# Designing a minibinder for a Streptomyces thioesterase

A tryptophan on one of the target's helices marks this site, beside a hydrophobic sheet with an open edge strand. The target is a thioesterase II family protein from Streptomyces, possibly a single domain of it, and the binder has 76 residues. All structures and binding effects here are computed predictions, not measurements.

Target sequence: MTRYLRRGGPRHDGRLRMFCFPYAGGGASAYAGWQRWLGTGIEVLPVQLPGREGRMTEPRFTDLPALVADLDRELGEELDHPHVLFGHSMGALIAFALAQHRRARGERLPLALLLGAHHGRGHV

Starting binder: MKIEKLKESENKAVEKKSKSSDFVFAFNKKELSEEEAISLIEKVAKVMEKDPKFSKSKINSAEELEELLFEFIEKE

Predicted complex (target, then binder):
């Protein structure tokens, strides 16, 4: 079980998975309510980064490539299924970098990459 | 809302403008039809409009994301 997802991880029920990366200063709880609003056709999977909320005692990553490598290592099995990456602001940079990292390694890519506008310079 | 079809490749990029956010997405047209991709981005944009945490995004960053998506698509 990875600490990037809430307990239980994705359901294995055939829905398309949408991994949602938080903006700077936010955590997985920023996506509270999204599952209800997006309906039953997609499974919303908020990603919890080190140094946020339930992971507050873990140091934050200060290096985007290092964070992305850790995400790929810990989420790789879940990313090997049909999925979408969504990110907003800092989260958009994380989502993009993860997709690029996986492409460079010949790993499964998201079938859609949704990148929201970010506010100025974003840091991990 | 303005949707742009940017390339005839396995991946496409589209732009969605809303009251509160702009965002760009790429999709693999072998795995997702254009109609399905537009439907997905419209649903996400609508949720972002309803969620106050996302309503104040700056439009300028969408241009940076668009460039990244073009680079990603070009290497496909």
């Amino acid at each position: 079980m990875t600490r990037y997802l809430r307990r239980g991880g994705p359901r294995h029920d055939g829905r398309l998975r949408m991994f949602c990366f938080p903006y700077a200063g936010g955590g997985a709880s920023a996506y509270a309510g999204w599952q209800r609003w997006l309906g039953t056709g997609i499974e919303v999977l908020p990603v919890q980064l080190p140094g946020r909320e339930g992971r507050m005692t873990e140091p934050r990553f200060t290096d985007l490539p290092a964070l992305v490598a850790d995400l790929d290592r810990e989420l790789g099995e879940e990313l090997d299924h049909p999925h979408v990456l969504f990110g907003h602001s800092m989260g958009a940079l994380i989502a993009f970098a993860l997709a690029q990292h996986r492409r460079a390694r010949g790993e499964r890519l998201p079938l859609a990459l949704l990148l929201g506008a970010h506010h100025g310079r974003g840091h991990v | 809302m303005k949707i742009e079809k940017l390339k005839e490749s396995e991946n496409k990029a589209v732009e969605k403008k809303s009251k509160s956010s702009d965002f760009v997405f790429a999709f693999n047209k072998k795995e997702l039809s254009e109609e399905e991709a537009i439907s997905l981005i419209e649903k996400v944009a609508k949720v972002m409009e309803k969620d106050p945490k996302f309503s104040k995004s700056k439009i300028n960053s969408a241009e940076e994301l668009e460039e990244l998506l073009f680079e990603f698509i070009e290497k496909e």

The binder's third strand pairs with the target's edge strand. Its first helix lies against target W34, and its second against target F96. Every swap is in the binder, and each variant is compared with the reference, the best design so far.

## 1. F54I and L68Y

Binder F54 nestles among target Y23, Y31, W34 and H88, while L68 touches target F96. What happens when the first loses its ring and the second gains one?

Result: Predicted affinity decreases, and the variant cannot be placed reliably. Isoleucine may fill the aromatic cluster poorly, though either swap could be responsible.

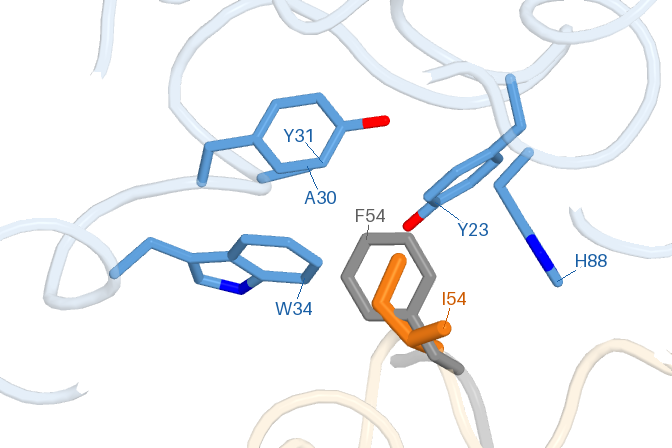
F54I near target Y23, Y31, W34 and H88, with the old side chain gray, the new one orange and target residues blue. Only one of the repeated predictions is pictured each time, with dashes for its possible hydrogen bonds; only those that persist from model to model count as bonds in the text.

## 2. V47W and K53Y

Binder V47 meets target W34, W37 and L38. K53 lies against target Y23 and A30, hydrogen-bonding to the A30 backbone. Do larger rings suit these positions?

Result: The variant is far less likely to bind, by the model. Its pose is uncertain, but tryptophan could crowd the helix contact, and tyrosine lacks lysine's flexible reach.

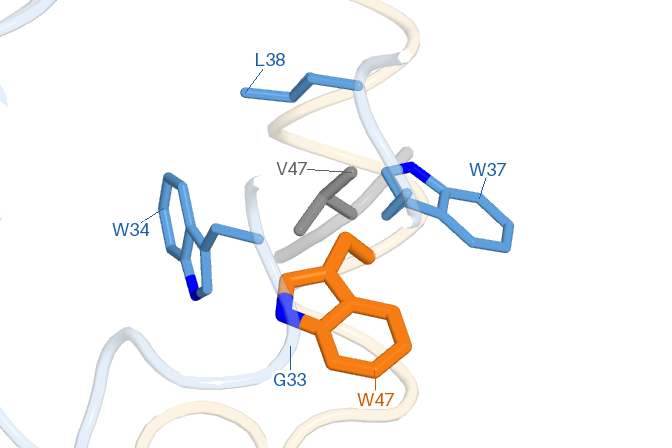
V47W beside target W34, W37 and L38.

## 3. V44K

Binder V44 sits among target M18, W34, F86 and L114. How does lysine fare there?

Result: This swap alone is predicted to impair binding severely. No dependable pose emerges, probably because a long, charged side chain would be buried in a hydrophobic pocket without a partner.

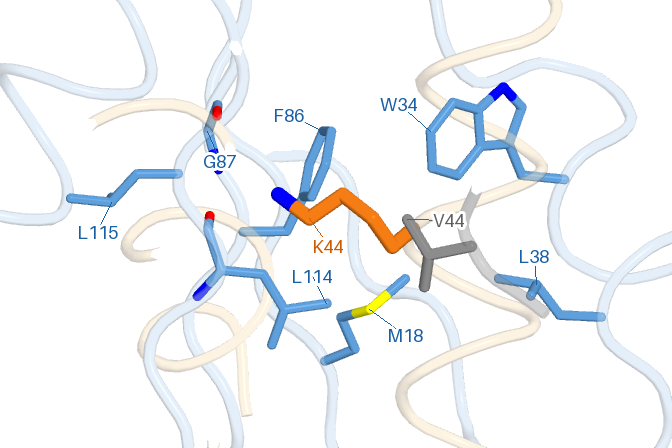
V44K laid onto the earlier design's pose, among target M18, W34, F86 and L114.

## 4. E64D

Binder E64 has no lasting contact with the target. Does shortening it matter?

Result: Predicted affinity is essentially unchanged, so the reference stays. Aspartate keeps the charge and likewise finds no partner. Binder F23 loses its contact with target G116 at no apparent cost.

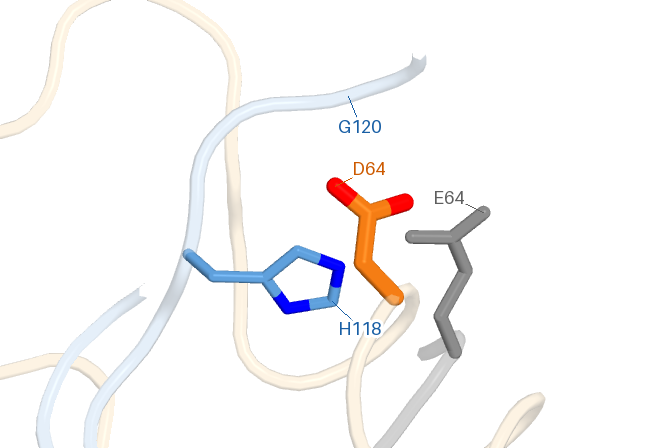
E64D near target H118 and G120.

## 5. A26G, N28P, L40I and V44R

Binder A26 and N28 form backbone hydrogen bonds with target L113 and L111. L40 touches target L114, and V44 occupies the hydrophobic pocket. What does changing strand and helix together do?

Result: The swaps are predicted to diminish binding greatly, leaving no trustworthy pose. Arginine plausibly repeats lysine's problem at 44. Glycine can also loosen a strand, and proline lacks a backbone NH, so there are several suspects.

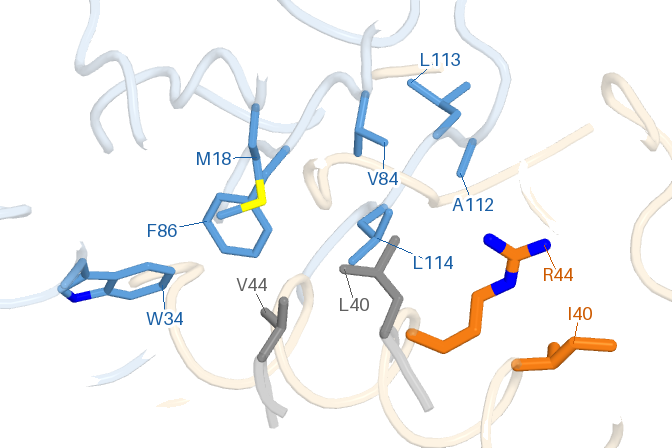
V44R and L40I laid onto the earlier design's pose, near target M18, W34, F86 and L114.

## 6. K43F, M48F, S61L and A62M

Binder K43 and A62 only graze target L38 and A117, respectively. M48 contacts target W34, F86 and H88, and S61 hydrogen-bonds to the backbone of target H118. How does added hydrophobic bulk fare?

Result: By the model, this variant is less likely to bind, and its placement is unresolved. A rigid ring may fit worse than methionine at 48, and leucine removes serine's hydroxyl, but neither effect is isolated.

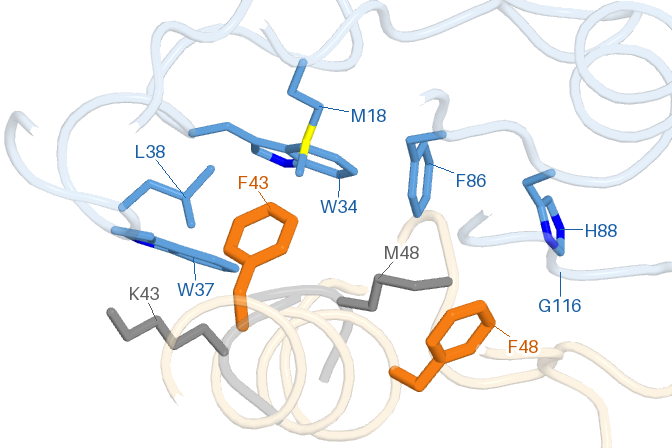
M48F and K43F near target W34, L38, F86 and H88.

## 7. V44F and D51L

Binder V44 fills the pocket beside target W34, while D51 hydrogen-bonds to that tryptophan and rests against target W37. What if both become larger hydrophobic residues?

Result: The pair is predicted to impair binding. With no reliable pose, one tentative explanation is that the pocket limits size as well as charge, although D51L may contribute.

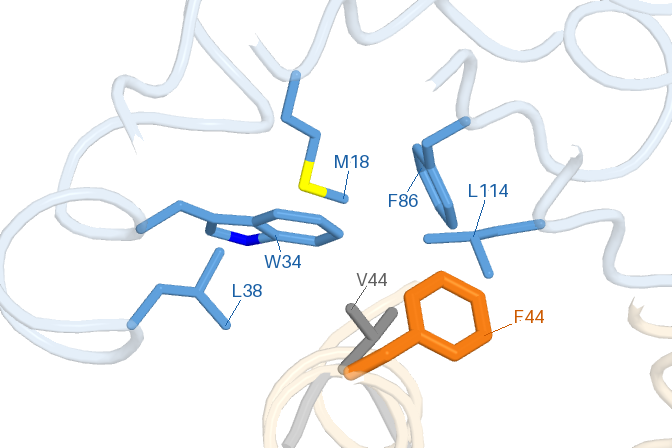
V44F among target M18, W34, L38, F86 and L114.

## 8. L32R and K53R

Binder L32 leans on target L111, and K53 reaches target Y23 and A30. Can arginine stand in for both?

Result: Predicted affinity decreases sharply, and the model settles on no clear pose. Charge may suit the leucine contact poorly, or position 53 may need lysine's slimmer tip.

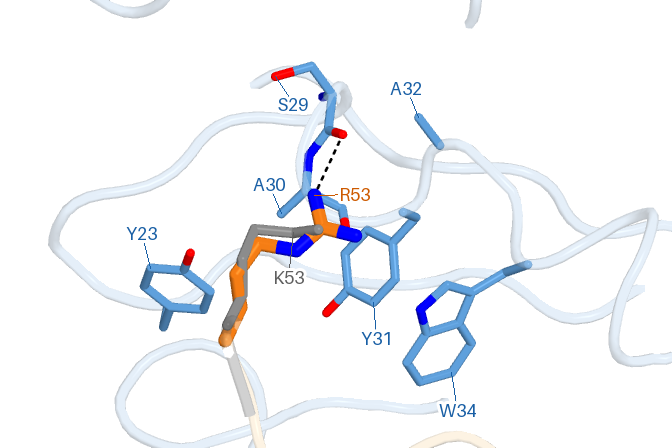
K53R near target Y23, A30, Y31 and W34.

## 9. S55A

Binder S55 lies in a loop and makes no steady target contact. What does removing its hydroxyl do?

Result: The swap is predicted to boost binding greatly, and this variant becomes the reference. Alanine makes no steady contact either, but the pose shifts. Binder F23, F25 and F54 gain contacts with target H88, A112 and F86, respectively. Binder L40 leaves target L114, F54 leaves target Y23, and S57 loses its hydrogen bond to target H88. The contacts do not clearly explain the gain; alanine may favor a different loop shape.

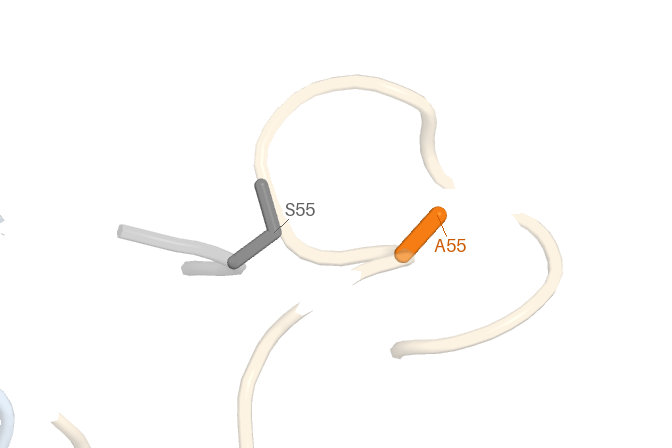
S55A with the old binder laid onto the new pose, and no target residue close enough to draw.

## 10. V24I, L40H, F54M and L69H

Binder V24 pairs with target L115, L40 brushes target L16 and nearby residues, and F54 contacts target Y31, W34, F86 and H88. L69 meets target A99, R103 and L113. How do these hydrophobic positions respond?

Result: The variant is much less likely to bind, by the model. In a shifted pose, binder I24 keeps only its backbone bond, H40 rests on target L16, M54 loses target Y31, and H69 has no steady partner. Binder K53 also loses its bond to target A30. Thinner hydrophobic packing is a likely cause.

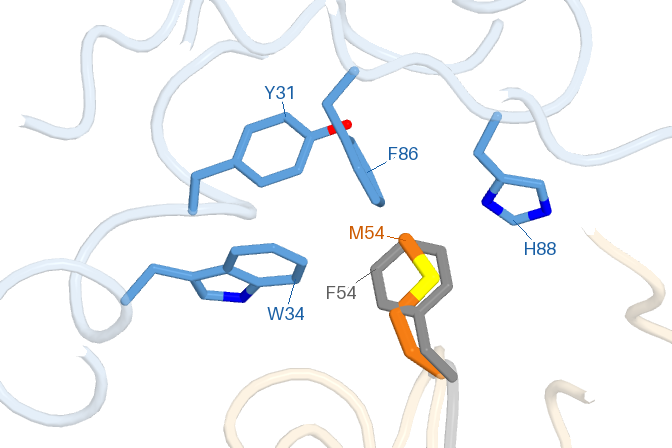
F54M among target Y31, W34, F86 and H88.

## 11. K58N

Binder K58 is a loop residue without a stable target contact. What does a shorter, neutral side chain do?

Result: Predicted affinity decreases steeply. Binder N58 touches target H118 and hydrogen-bonds to H119, and binder F54 regains target Y23. However, the pose shifts, separating binder F23 from target H88 and L114, and F25 from target A112. The new contacts may come at the expense of strand packing.

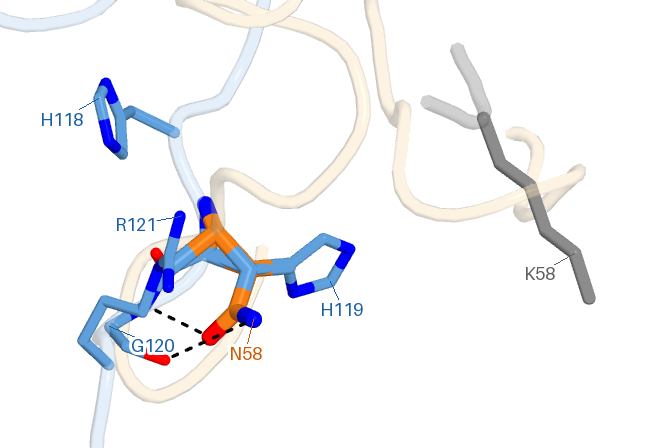
K58N with the old binder laid onto the new pose, near target H118 and H119.

## 12. K12W, D22K, F23I and K58N

Binder K12 and K58 lack steady target contacts. D22 pairs with the backbone of target A117, and F23 covers target F86, H88 and L114 through G116. How does K58N behave in this company?

Result: Together the swaps are predicted to improve binding, and all four enter the reference. Binder W12 skims target L109 through L111, K22 keeps the backbone bond, I23 touches target F86 and L114, and N58 meets target H119. As the pose shifts, binder L40 gains target L114 and V44 gains target W34, while some other contacts lapse. The first helix may sit better, but no single swap can be credited. The effect of K58N apparently depends on context.

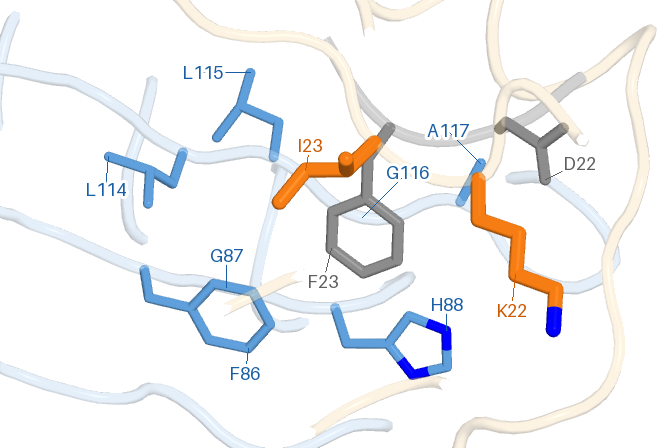
F23I and D22K near target F86, H88, L114 and A117.

## 13. D51Y and L68W

Binder D51 hydrogen-bonds to target W34 and touches W37, while L68 contacts target F96. What do aromatic replacements bring?

Result: Predicted affinity holds about level, and the reference stands. Binder Y51 trades the hydrogen bond for packing against target W34, and W68 reaches target L93 as well as F96. Binder V47 loses target L38, and K53 loses target A30. Gains and losses may cancel.

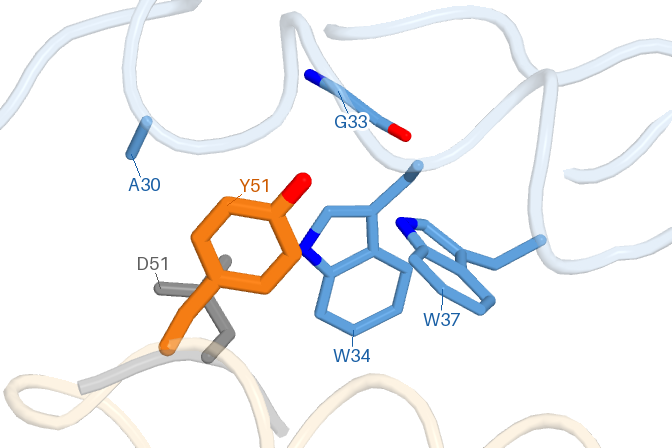
D51Y beside target W34 and W37.

## 14. L32I

Binder L32 rests on target L111. Does the branching of its side chain matter?

Result: The variant is about as likely to bind, by the model, and is not kept. Isoleucine preserves the contact, suggesting some freedom of shape here. Binder L40 gains target I42, while V44 loses target L114.

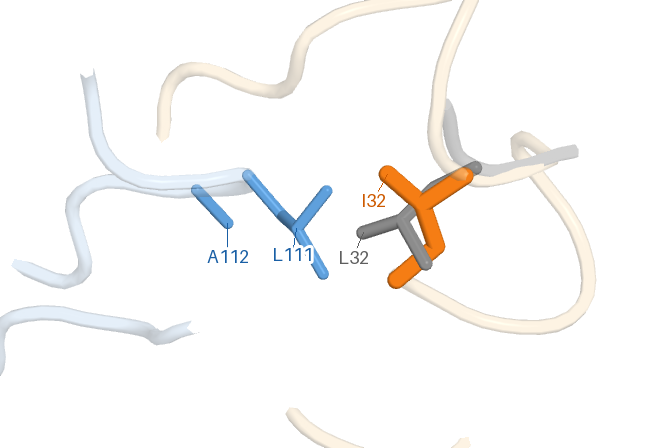
L32I beside target L111 and A112.

## 15. A26M and I41V

Binder A26 meets target L113 through a backbone hydrogen bond, and I41 touches target L114. What follows from lengthening one and trimming the other?

Result: Predicted affinity increases, and both swaps join the reference. Binder M26 keeps the bond and adds side-chain packing against target L113, which binder L69 and F72 release. V41 still touches target L114. Binder W12, N60 and L69 gain target L109, S89 and F96, respectively. Methionine may fill space that alanine leaves empty, though its effect is not separated from that of I41V.

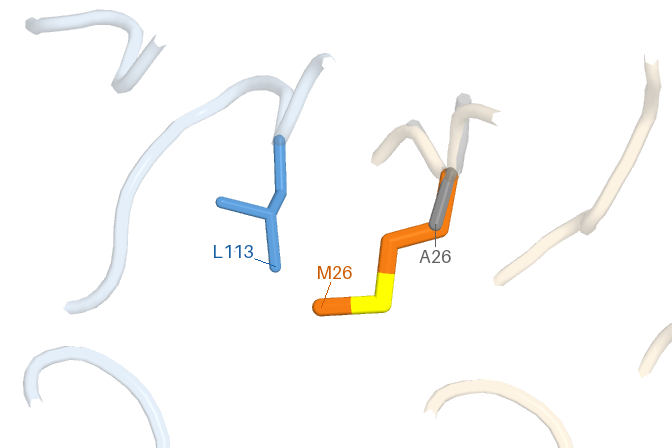
A26M beside target L113.

## 16. L32M and F72Y

Binder L32 contacts target L111, and F72 lies along target F96, A99, Q100 and R103. How do these conservative swaps fare?

Result: They are predicted to leave binding much the same, so neither is kept. Binder M32 adds target A112, Y72 loses target A99, and W12 slips off target L109. Retaining a hydrophobic chain and an aromatic ring seems sufficient.

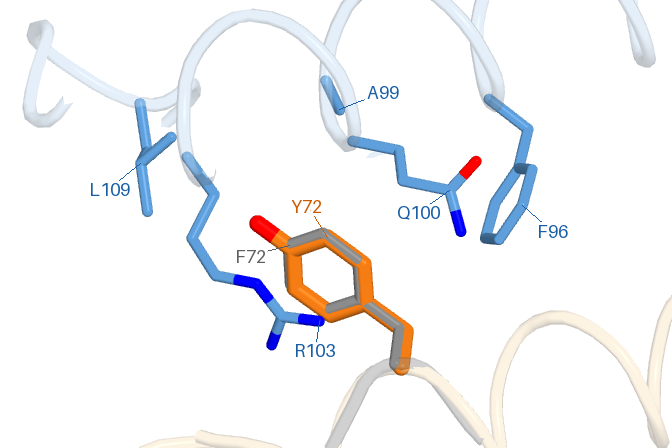
F72Y near target F96, A99, Q100 and R103.

## 17. K22R, L65M, L69A and F72Q

Binder K22 pairs with target A117, L65 touches target A92, L115 and A117, and L69 meets target F96 and L115. F72 lies against the target helix bearing F96. What does reshaping this face do?

Result: The combination is predicted to diminish binding greatly. Binder R22 keeps its backbone bond, M65 contacts target L93 and L115, and A69 only grazes target F96. Q72 gains a hydrogen bond to target Q100, which probably cannot make up for the hydrophobic surface lost across the second helix.

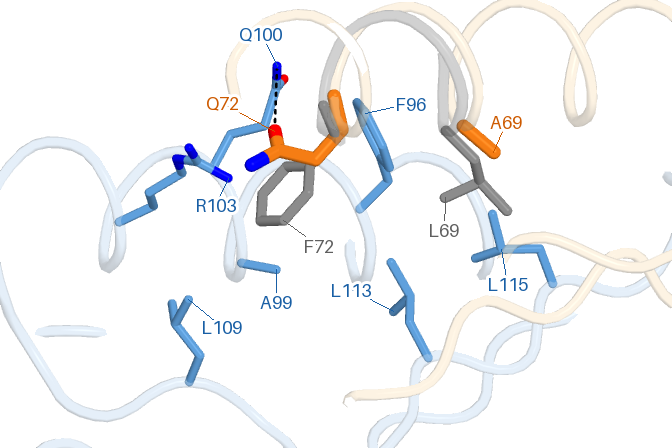
F72Q and L69A near target F96, Q100, R103 and L115.

## What this target wants from a binder

The best design is variant 15, carrying K12W, D22K, F23I, A26M, I41V, S55A and K58N. By the model, it is far more likely to bind than the start, and its interface is predicted with confidence.

Final binder: MKIEKLKESENWAVEKKSKSSKIVFMFNKKELSEEEAISLVEKVAKVMEKDPKFAKSNINSAEELEELLFEFIEKE

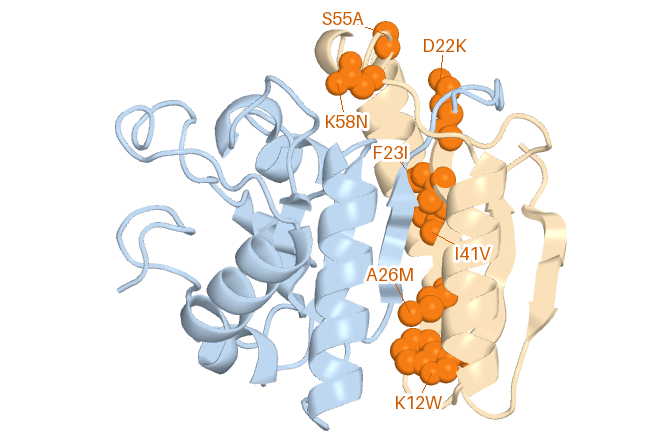
The final complex, with the target pale blue, the binder pale orange and side chains that differ from the start as orange spheres.

The predictions favor a strand whose backbone at binder positions 22, 24, 26 and 28 pairs with target A117, L115, L113 and L111. Hydrophobic side chains at 23 and 25 through 27 cover the neighboring sheet, and leucine, isoleucine or methionine serves at 32.

Around target W34, they favor small, hydrophobic V44 and V47, flexible M48 and aromatic F54, with K53 reaching target A30. Against target F96 and L115, they favor leucines at binder 65 and 69, leucine or tryptophan at 68, and an aromatic ring at 72. Alanine is preferred at 55, despite making no steady contact.

The clearest thing to avoid is positive charge at binder 44. Evidence from combined swaps also argues against bulk at 44 or 47, replacing K53 or F54, proline in the pairing strand, and small or polar residues at 69 and 72. A new hydrogen bond is no assurance of better predicted binding when hydrophobic packing is lost with it.